# Fitting a minibinder to the ribonuclease P protein

How does a small protein grip a surface crowded with lysine and arginine? This site on the bacterial ribonuclease P protein component mixes those flexible, charged side chains with aromatic rings and exposed backbone, so a binder must repay the cost of displacing water from very different groups.

Target sequence: MSESLKNSQQFGNVYKNGKSFANKYLVMYVCKNELSINRLGISVSKKVGNSVVRHRISRLIRESYRLNDSISNSGLDIVIVARAGSKGKNYSEISSALMHLAKLHKIISSSEPDRN

Starting binder, 67 residues: EDFDKNSSPMEDYLSKIIKKLKKKGKAIAKKGKAALDYVINGDDDDDDNEEKTQEYLNYLKELQALQ

Structure prediction before any mutation:
């Protein structure tokens, strides 16, 4: 079961305590939480465009995150920041950028916790 | 409704911290706005600048710790 980050305090905790990597499209922060589920927050650069353009990019990020079940569900707060370079990119480009950062964070897992 | 007003919480959150530290006279915050702009928007799309981006990310994290 996954949730979204809801307020500035939750986002701030991730920025303060998390590790971060960036590529040309995205920045990803990852911070351990005290829950059994991941939480996702999305921040889109104001230079990406107007509200319609930014909402589209946010949706592409959320869909990419939701459909990539290889990302570990091990109690992580994750913030994805869409940089100005993400303007106009399609799902495939956003998905590839997200997975690149997930690999850098070493949060991609193919092993399920089913060997107990 | 979408959350277009809150679609950039990182920029909003960190900008407030940078302003607060500058108001307190913290010299370390002098480059805060430029660092935030570089991280979010970049100067170019050259991948060989990943180290500089990481340095600015670390700097912004240090600013948060002073809050």
């Amino acid at each position: 079961m996954s949730e979204s980050l809801k307020n500035s305090q939750q986002f701030g905790n991730v920025y303060k305590n998390g590790k971060s990597f960036a590529n040309k499209y995205l920045v990803m922060y990852v911070c351990k939480n005290e829950l059994s589920i991941n939480r996702l927050g999305i921040s889109v650069s104001k230079k990406v465009g107007n509200s319609v353009v930014r909402h589209r990019i946010s949706r592409l990020i959320r869909e990419s995150y939701r459909l990539n079940d290889s990302i570990s569900n091990s109690g992580l707060d994750i913030v994805i920041v869409a940089r100005a370079g993400s303007k106009g990119k399609n799902y495939s480009e956003i998905s590839s950028a997200l997975m690149h950062l997930a690999k850098l964070h070493k949060i991609i897992s193919s092993s399920e916790p089913d060997r107990n | 409704e979408d959350f277009d007003k809150n679609s950039s919480p990182m920029e909003d959150y960190l900008s407030k911290i940078i302003k607060k530290l500058k108001k307190k006279g913290k010299a370390i915050a002098k480059k805060g706005k430029a660092a935030l702009d570089y991280v979010i928007n970049g100067d170019d799309d050259d991948d060989d600048n990943e180290e500089k981006t990481q340095e600015y990310l670390n700097y912004l994290k240090e600013l948060q710790a002073l809050q």

Every structure and binding effect here comes from computer prediction, not measurement. Each mutant is compared with the current lead, initially the starting binder. Substituted residues belong to the binder, and their contact partners to the target.

## The Val44 strand and its surroundings

What does S8A + K61P do? Ser8 hydrogen-bonds to the Val44 backbone and rests on Lys46, while Lys61 meets Lys16, Asn17 and the Gly18 backbone. Predicted binding is greatly reduced, and no reliable pose emerges. Alanine lacks the hydroxyl, and proline may disrupt the binder's third helix.

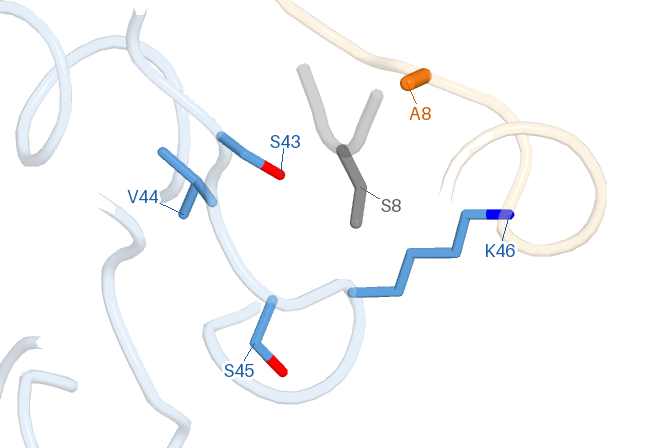
S8A overlaid on the earlier pose near Val44 and Lys46, with the old side chain gray, the new orange and target residues blue. The close-ups each come from a single predicted structure, whose polar contacts are dashed; only those that persist from model to model count as bonds in the text.

How about E11N + Y38Q? Glu11 lies against Lys46 and bonds to its backbone, and Tyr38 makes a backbone hydrogen bond with Arg83. The pair is predicted to be very harmful. With no dependable pose, we can only suspect the lost charge or the lost ring.

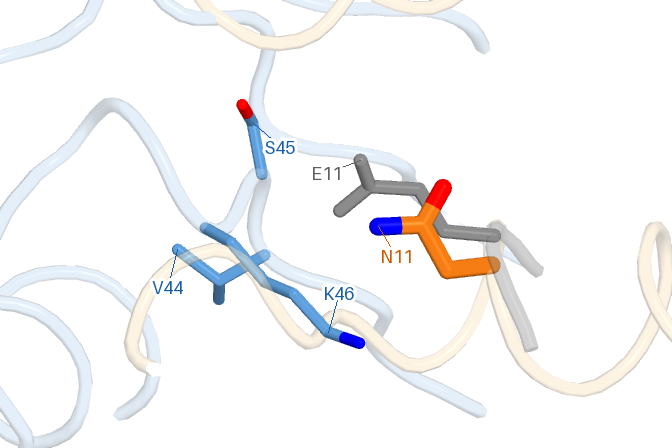
E11N overlaid on the earlier pose beside Val44, Ser45 and Lys46.

What follows from S7R + E11Q? Ser7 pairs backbones with Val44 and hydrogen-bonds to Arg54, while Glu11 holds Lys46. The modelled interaction gets much weaker. Arg7 finds no stable partner and Gln11 only grazes the target. Both substitutions make the binder more positive, which probably suits this basic surface poorly.

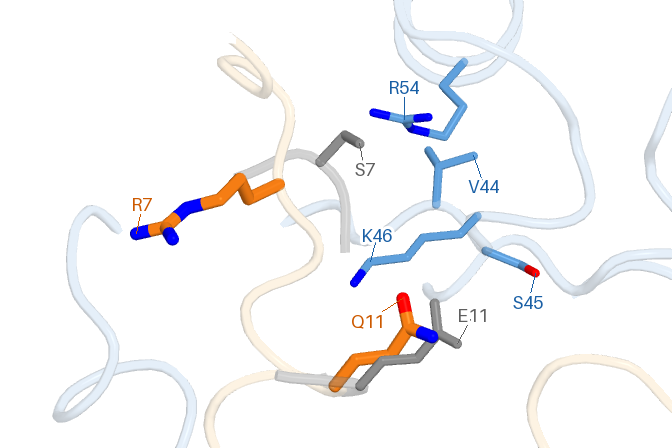
S7R + E11Q with Val44, Ser45, Lys46 and Arg54.

And S7L + D48F? Ser7 contacts Val44 and Arg54, whereas the loop residue Asp48 has no lasting partner. Predicted binding is improved, and this mutant becomes the current lead. Leu7 keeps the backbone pairing and nestles against Ser51, Arg54 and His55, while Phe48 covers Ala22, Asn23 and Lys24. Either may help by burying surface, since even charged residues have nonpolar stems.

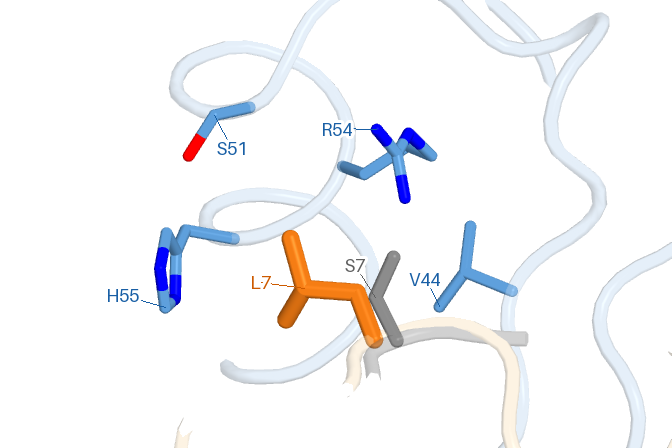
S7L among Val44, Ser51, Arg54 and His55.

## The Tyr15 patch and neighbouring strands

What happens with M10F + Q64V? Met10, in the first helix, lies among Phe11, Tyr15, Tyr29, Val79 and Val81, with its backbone bonded to Ser43. Gln64 leans on Tyr15 and Lys16. The pair is predicted to strengthen binding, and both substitutions join the current lead. Phe10 sits against Tyr15, Tyr29 and Val81 and adds a backbone bond to Tyr15, while Val64 retains Lys16. A rigid ring plausibly suits this aromatic patch, though valine may share the credit.

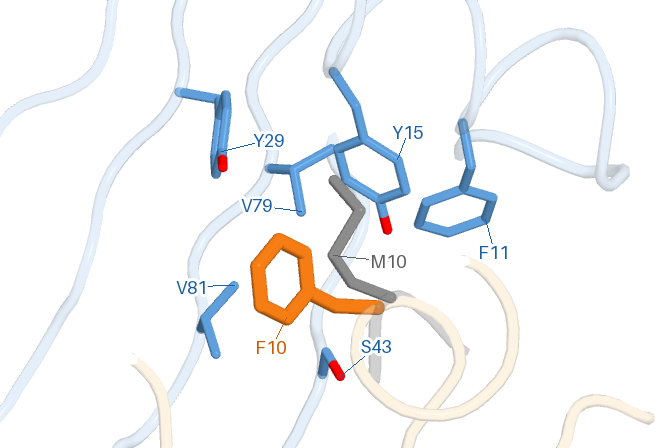
M10F with Phe11, Tyr15, Tyr29, Ser43, Val79 and Val81.

Where does D46P + V64E take us? The binder's Asp46 merely brushes Lys24, and Val64 rests on Lys16. This mutant is expected to be a far weaker binder. Pro46 remains peripheral and Glu64 gains Tyr15 and a bond to the Lys16 backbone, but the binder's Pro9, Leu57 and Lys61 lose some packing. Proline may distort its loop; the contacts leave the cause unsettled.

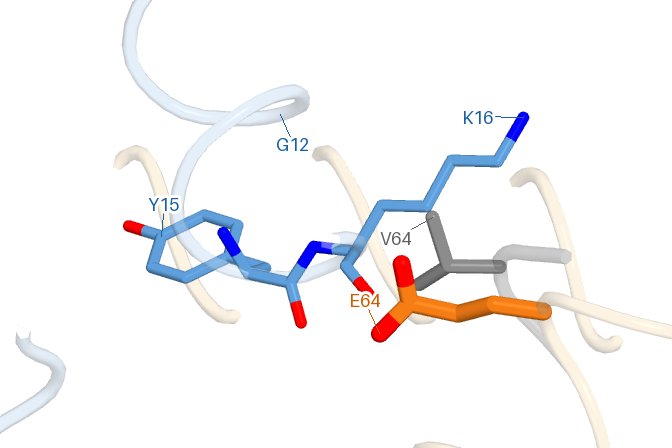
V64E beside Gly12, Tyr15 and Lys16.

What of P9G + L57R? Pro9 fits against Phe11, Ile42 and Ser43, and Leu57, in the third helix, against Ser20 and Val27. Predicted binding is sharply reduced. The pose moves, and although Arg57 hydrogen-bonds to Ser20, Gly9 hardly reaches Ser43. Losing proline's rigid, nonpolar ring may loosen the first helix, or arginine may crowd its site.

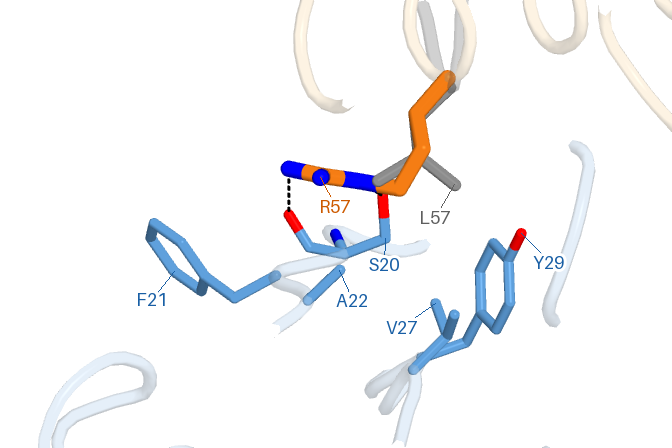
L57R with Ser20, Phe21, Ala22, Val27 and Tyr29.

How does E11D + A65L fare? Glu11 engages Lys46, and Ala65 just reaches Lys16. The pair is predicted to be harmless, with no clear gain, and is not kept. Asp11 bonds to Ser45 and Leu65 lies on Lys16, while the binder's Asp12 loses its salt bridge to Lys46. Perhaps retaining the charge matters more than the exact partner, or leucine offsets a loss.

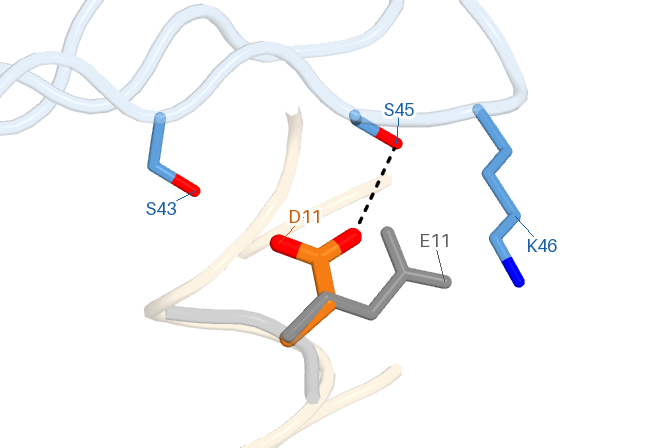
E11D near Ser43, Ser45 and Lys46.

What comes of G42P + L57F? Gly42 skims Arg83 from a loop, and Leu57 contacts Ser20 and Val27. The modelled interaction gets far weaker. Pro42 settles on Arg83 and Phe57 adds Ala22, but the binder's Tyr38 loses its backbone bond to Arg83. The loop may need glycine's flexibility, or position 57 may lack room.

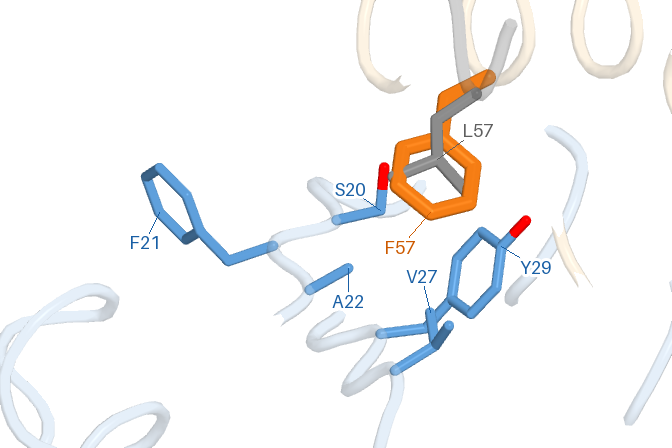
L57F with Ser20, Phe21, Ala22, Val27 and Tyr29.

## Around Arg54 and the first binder helix

What would L7K + Y38P do? Leu7 pairs with Val44 and lies on Arg54 and His55, while Tyr38 bonds to Arg83. The combination is predicted to weaken binding severely. Pro38 keeps its backbone bond, but Lys7 makes only glancing contacts. Like arginine, lysine may be repelled here, and proline could also strain the second helix.

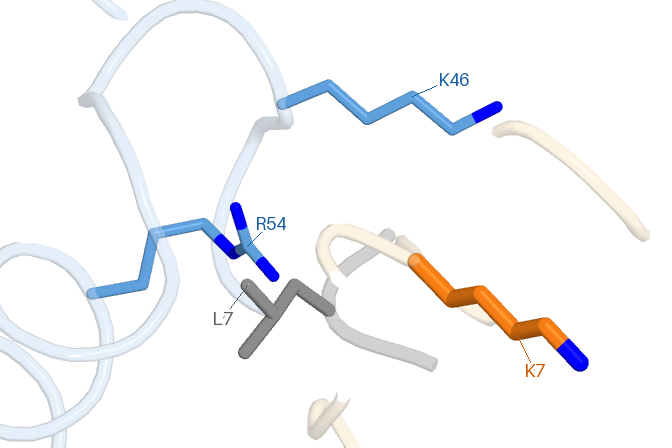
L7K near Lys46 and Arg54, with the earlier binder overlaid on the new pose.

And F10L + I40A? Phe10 occupies the Tyr15 patch, and Ile40 pairs backbones with Ala84. Predicted binding is reduced. Ala40 preserves the pairing, while Leu10 loses Val81 and the backbone bond to Tyr15. Leucine probably fills the patch less well, although trimming Ile40 may also cost something.

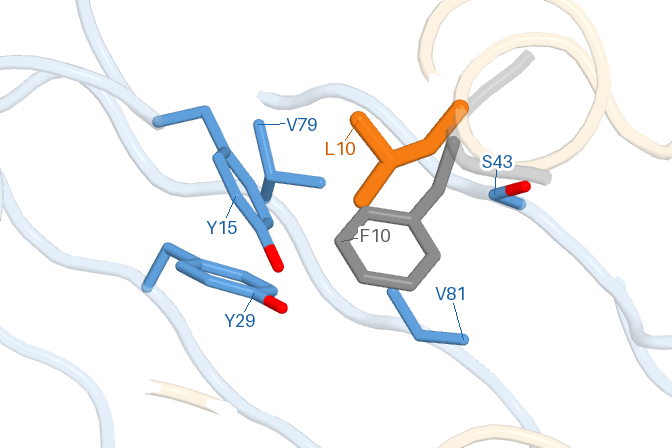
F10L with Tyr15, Tyr29, Ser43, Val79 and Val81.

What about L7P + N41D? Leu7 meets Val44, Arg54 and His55, while Asn41 bonds to Ser45 and touches Lys47 and Ala84. We get what is expected to be a much weaker binder. Pro7 touches only Lys46, Asp41 only Lys47, and the binder's Ser8 loses its hydrogen bonds. Proline has no backbone NH to donate, which may undo the pairing with Val44.

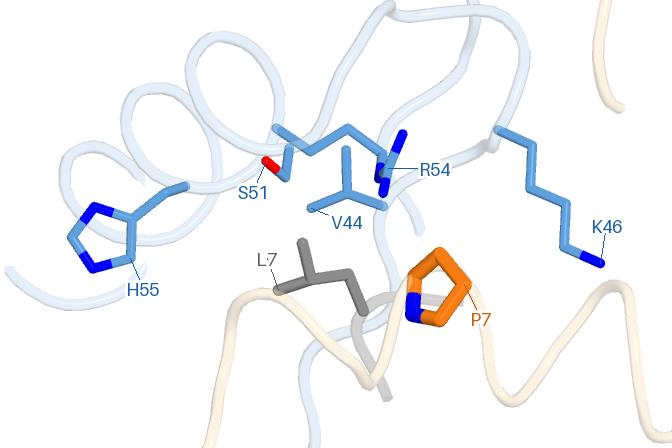
L7P with Val44, Lys46, Ser51, Arg54 and His55.

How does E11L + F48I turn out? Glu11 holds Lys46, and Phe48 covers Ala22, Asn23 and Lys24. Together they are predicted to be very harmful. Leu11 turns to Ser43 and Val81, and Ile48 finds no consistent contact. Hydrophobicity alone seems unable to replace an acid or a broad ring.

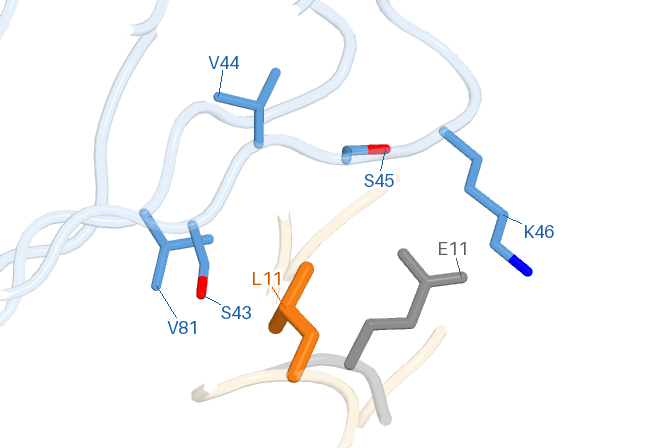
E11L with Ser43, Val44, Ser45, Lys46 and Val81.

What results from L7P + P9S? Leu7 lies along Val44, Arg54 and His55, and Pro9 against Phe11, Ile42 and Ser43. The modelled interaction gets weaker. The binder repositions, with Pro7 detached and Ser9 scarcely touching Tyr15 and Ser43. This segment probably needs both backbone pairing and nonpolar contact to stay aligned.

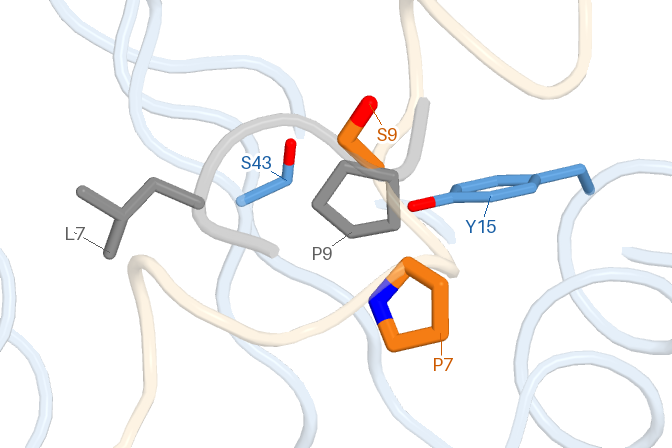
L7P + P9S near Tyr15 and Ser43, with the earlier binder overlaid on the new pose.

## The edge at Ala22 and Arg83

What does F48W + T53D bring? Phe48 spans Ala22 to Lys24, while Thr53 only brushes Ala22 and Arg83. The pair is predicted to weaken binding. Trp48 bonds to the Ala22 backbone and meets Asn23 and His100 but leaves Lys24, and Asp53 forms a salt bridge with Arg83. These attractive contacts do not explain the decline, though stripping water from aspartate may be costly.

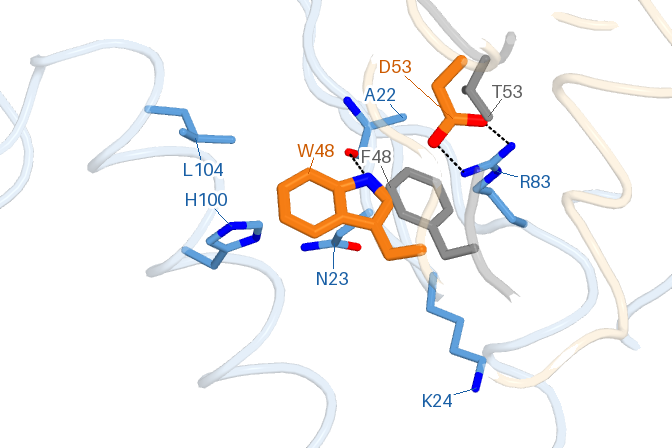
F48W + T53D with Ala22, Asn23, Lys24, Arg83, His100 and Leu104.

And Y38F + T53I? Tyr38 bonds to Arg83 through backbone, and Thr53 sits at the fringe of Ala22 and Arg83. Predicted binding is essentially unchanged, so the current lead stays. Phe38 keeps the bond and Ile53 rests on Ala22, suggesting that neither hydroxyl is essential.

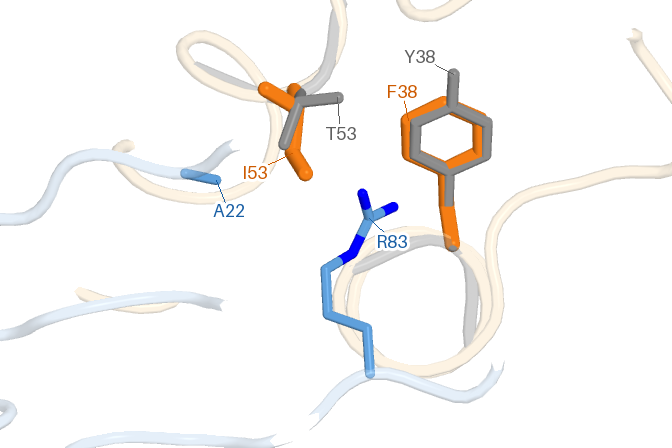
Y38F + T53I near Ala22 and Arg83.

## The whole interface

The best design overall carries S7L + M10F + D48F + Q64V. It is expected to be a far stronger binder than the start, and its interface is modelled with confidence.

Final sequence: EDFDKNLSPFEDYLSKIIKKLKKKGKAIAKKGKAALDYVINGDDDDDFNEEKTQEYLNYLKELVALQ

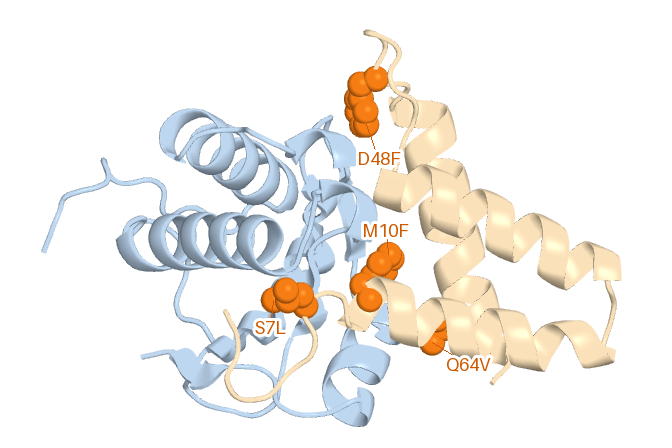
The final complex, with the target pale blue, the binder pale orange and side chains differing from the start as orange spheres.

So what does this target want? Since substitutions came in pairs, individual preferences are inferences. The predictions favor a binder with leucine at 7, paired with the target's Val44 and lying on Arg54 and His55, then a hydrogen-bonding serine at 8, proline at 9, phenylalanine at 10 on the Tyr15 patch, and an acid at 11 near Lys46.

They also favor keeping the backbone bonds from binder positions 38 to 40 to the target's Arg83 and Ala84, with a ring at 38, asparagine at 41 and phenylalanine at 48. In the third helix, Leu57, Lys61 and Val64 complete the contact. The predictions count against positive charge at 7, neutral residues at 11, larger side chains at 57, and new prolines in the contacting helices and loops.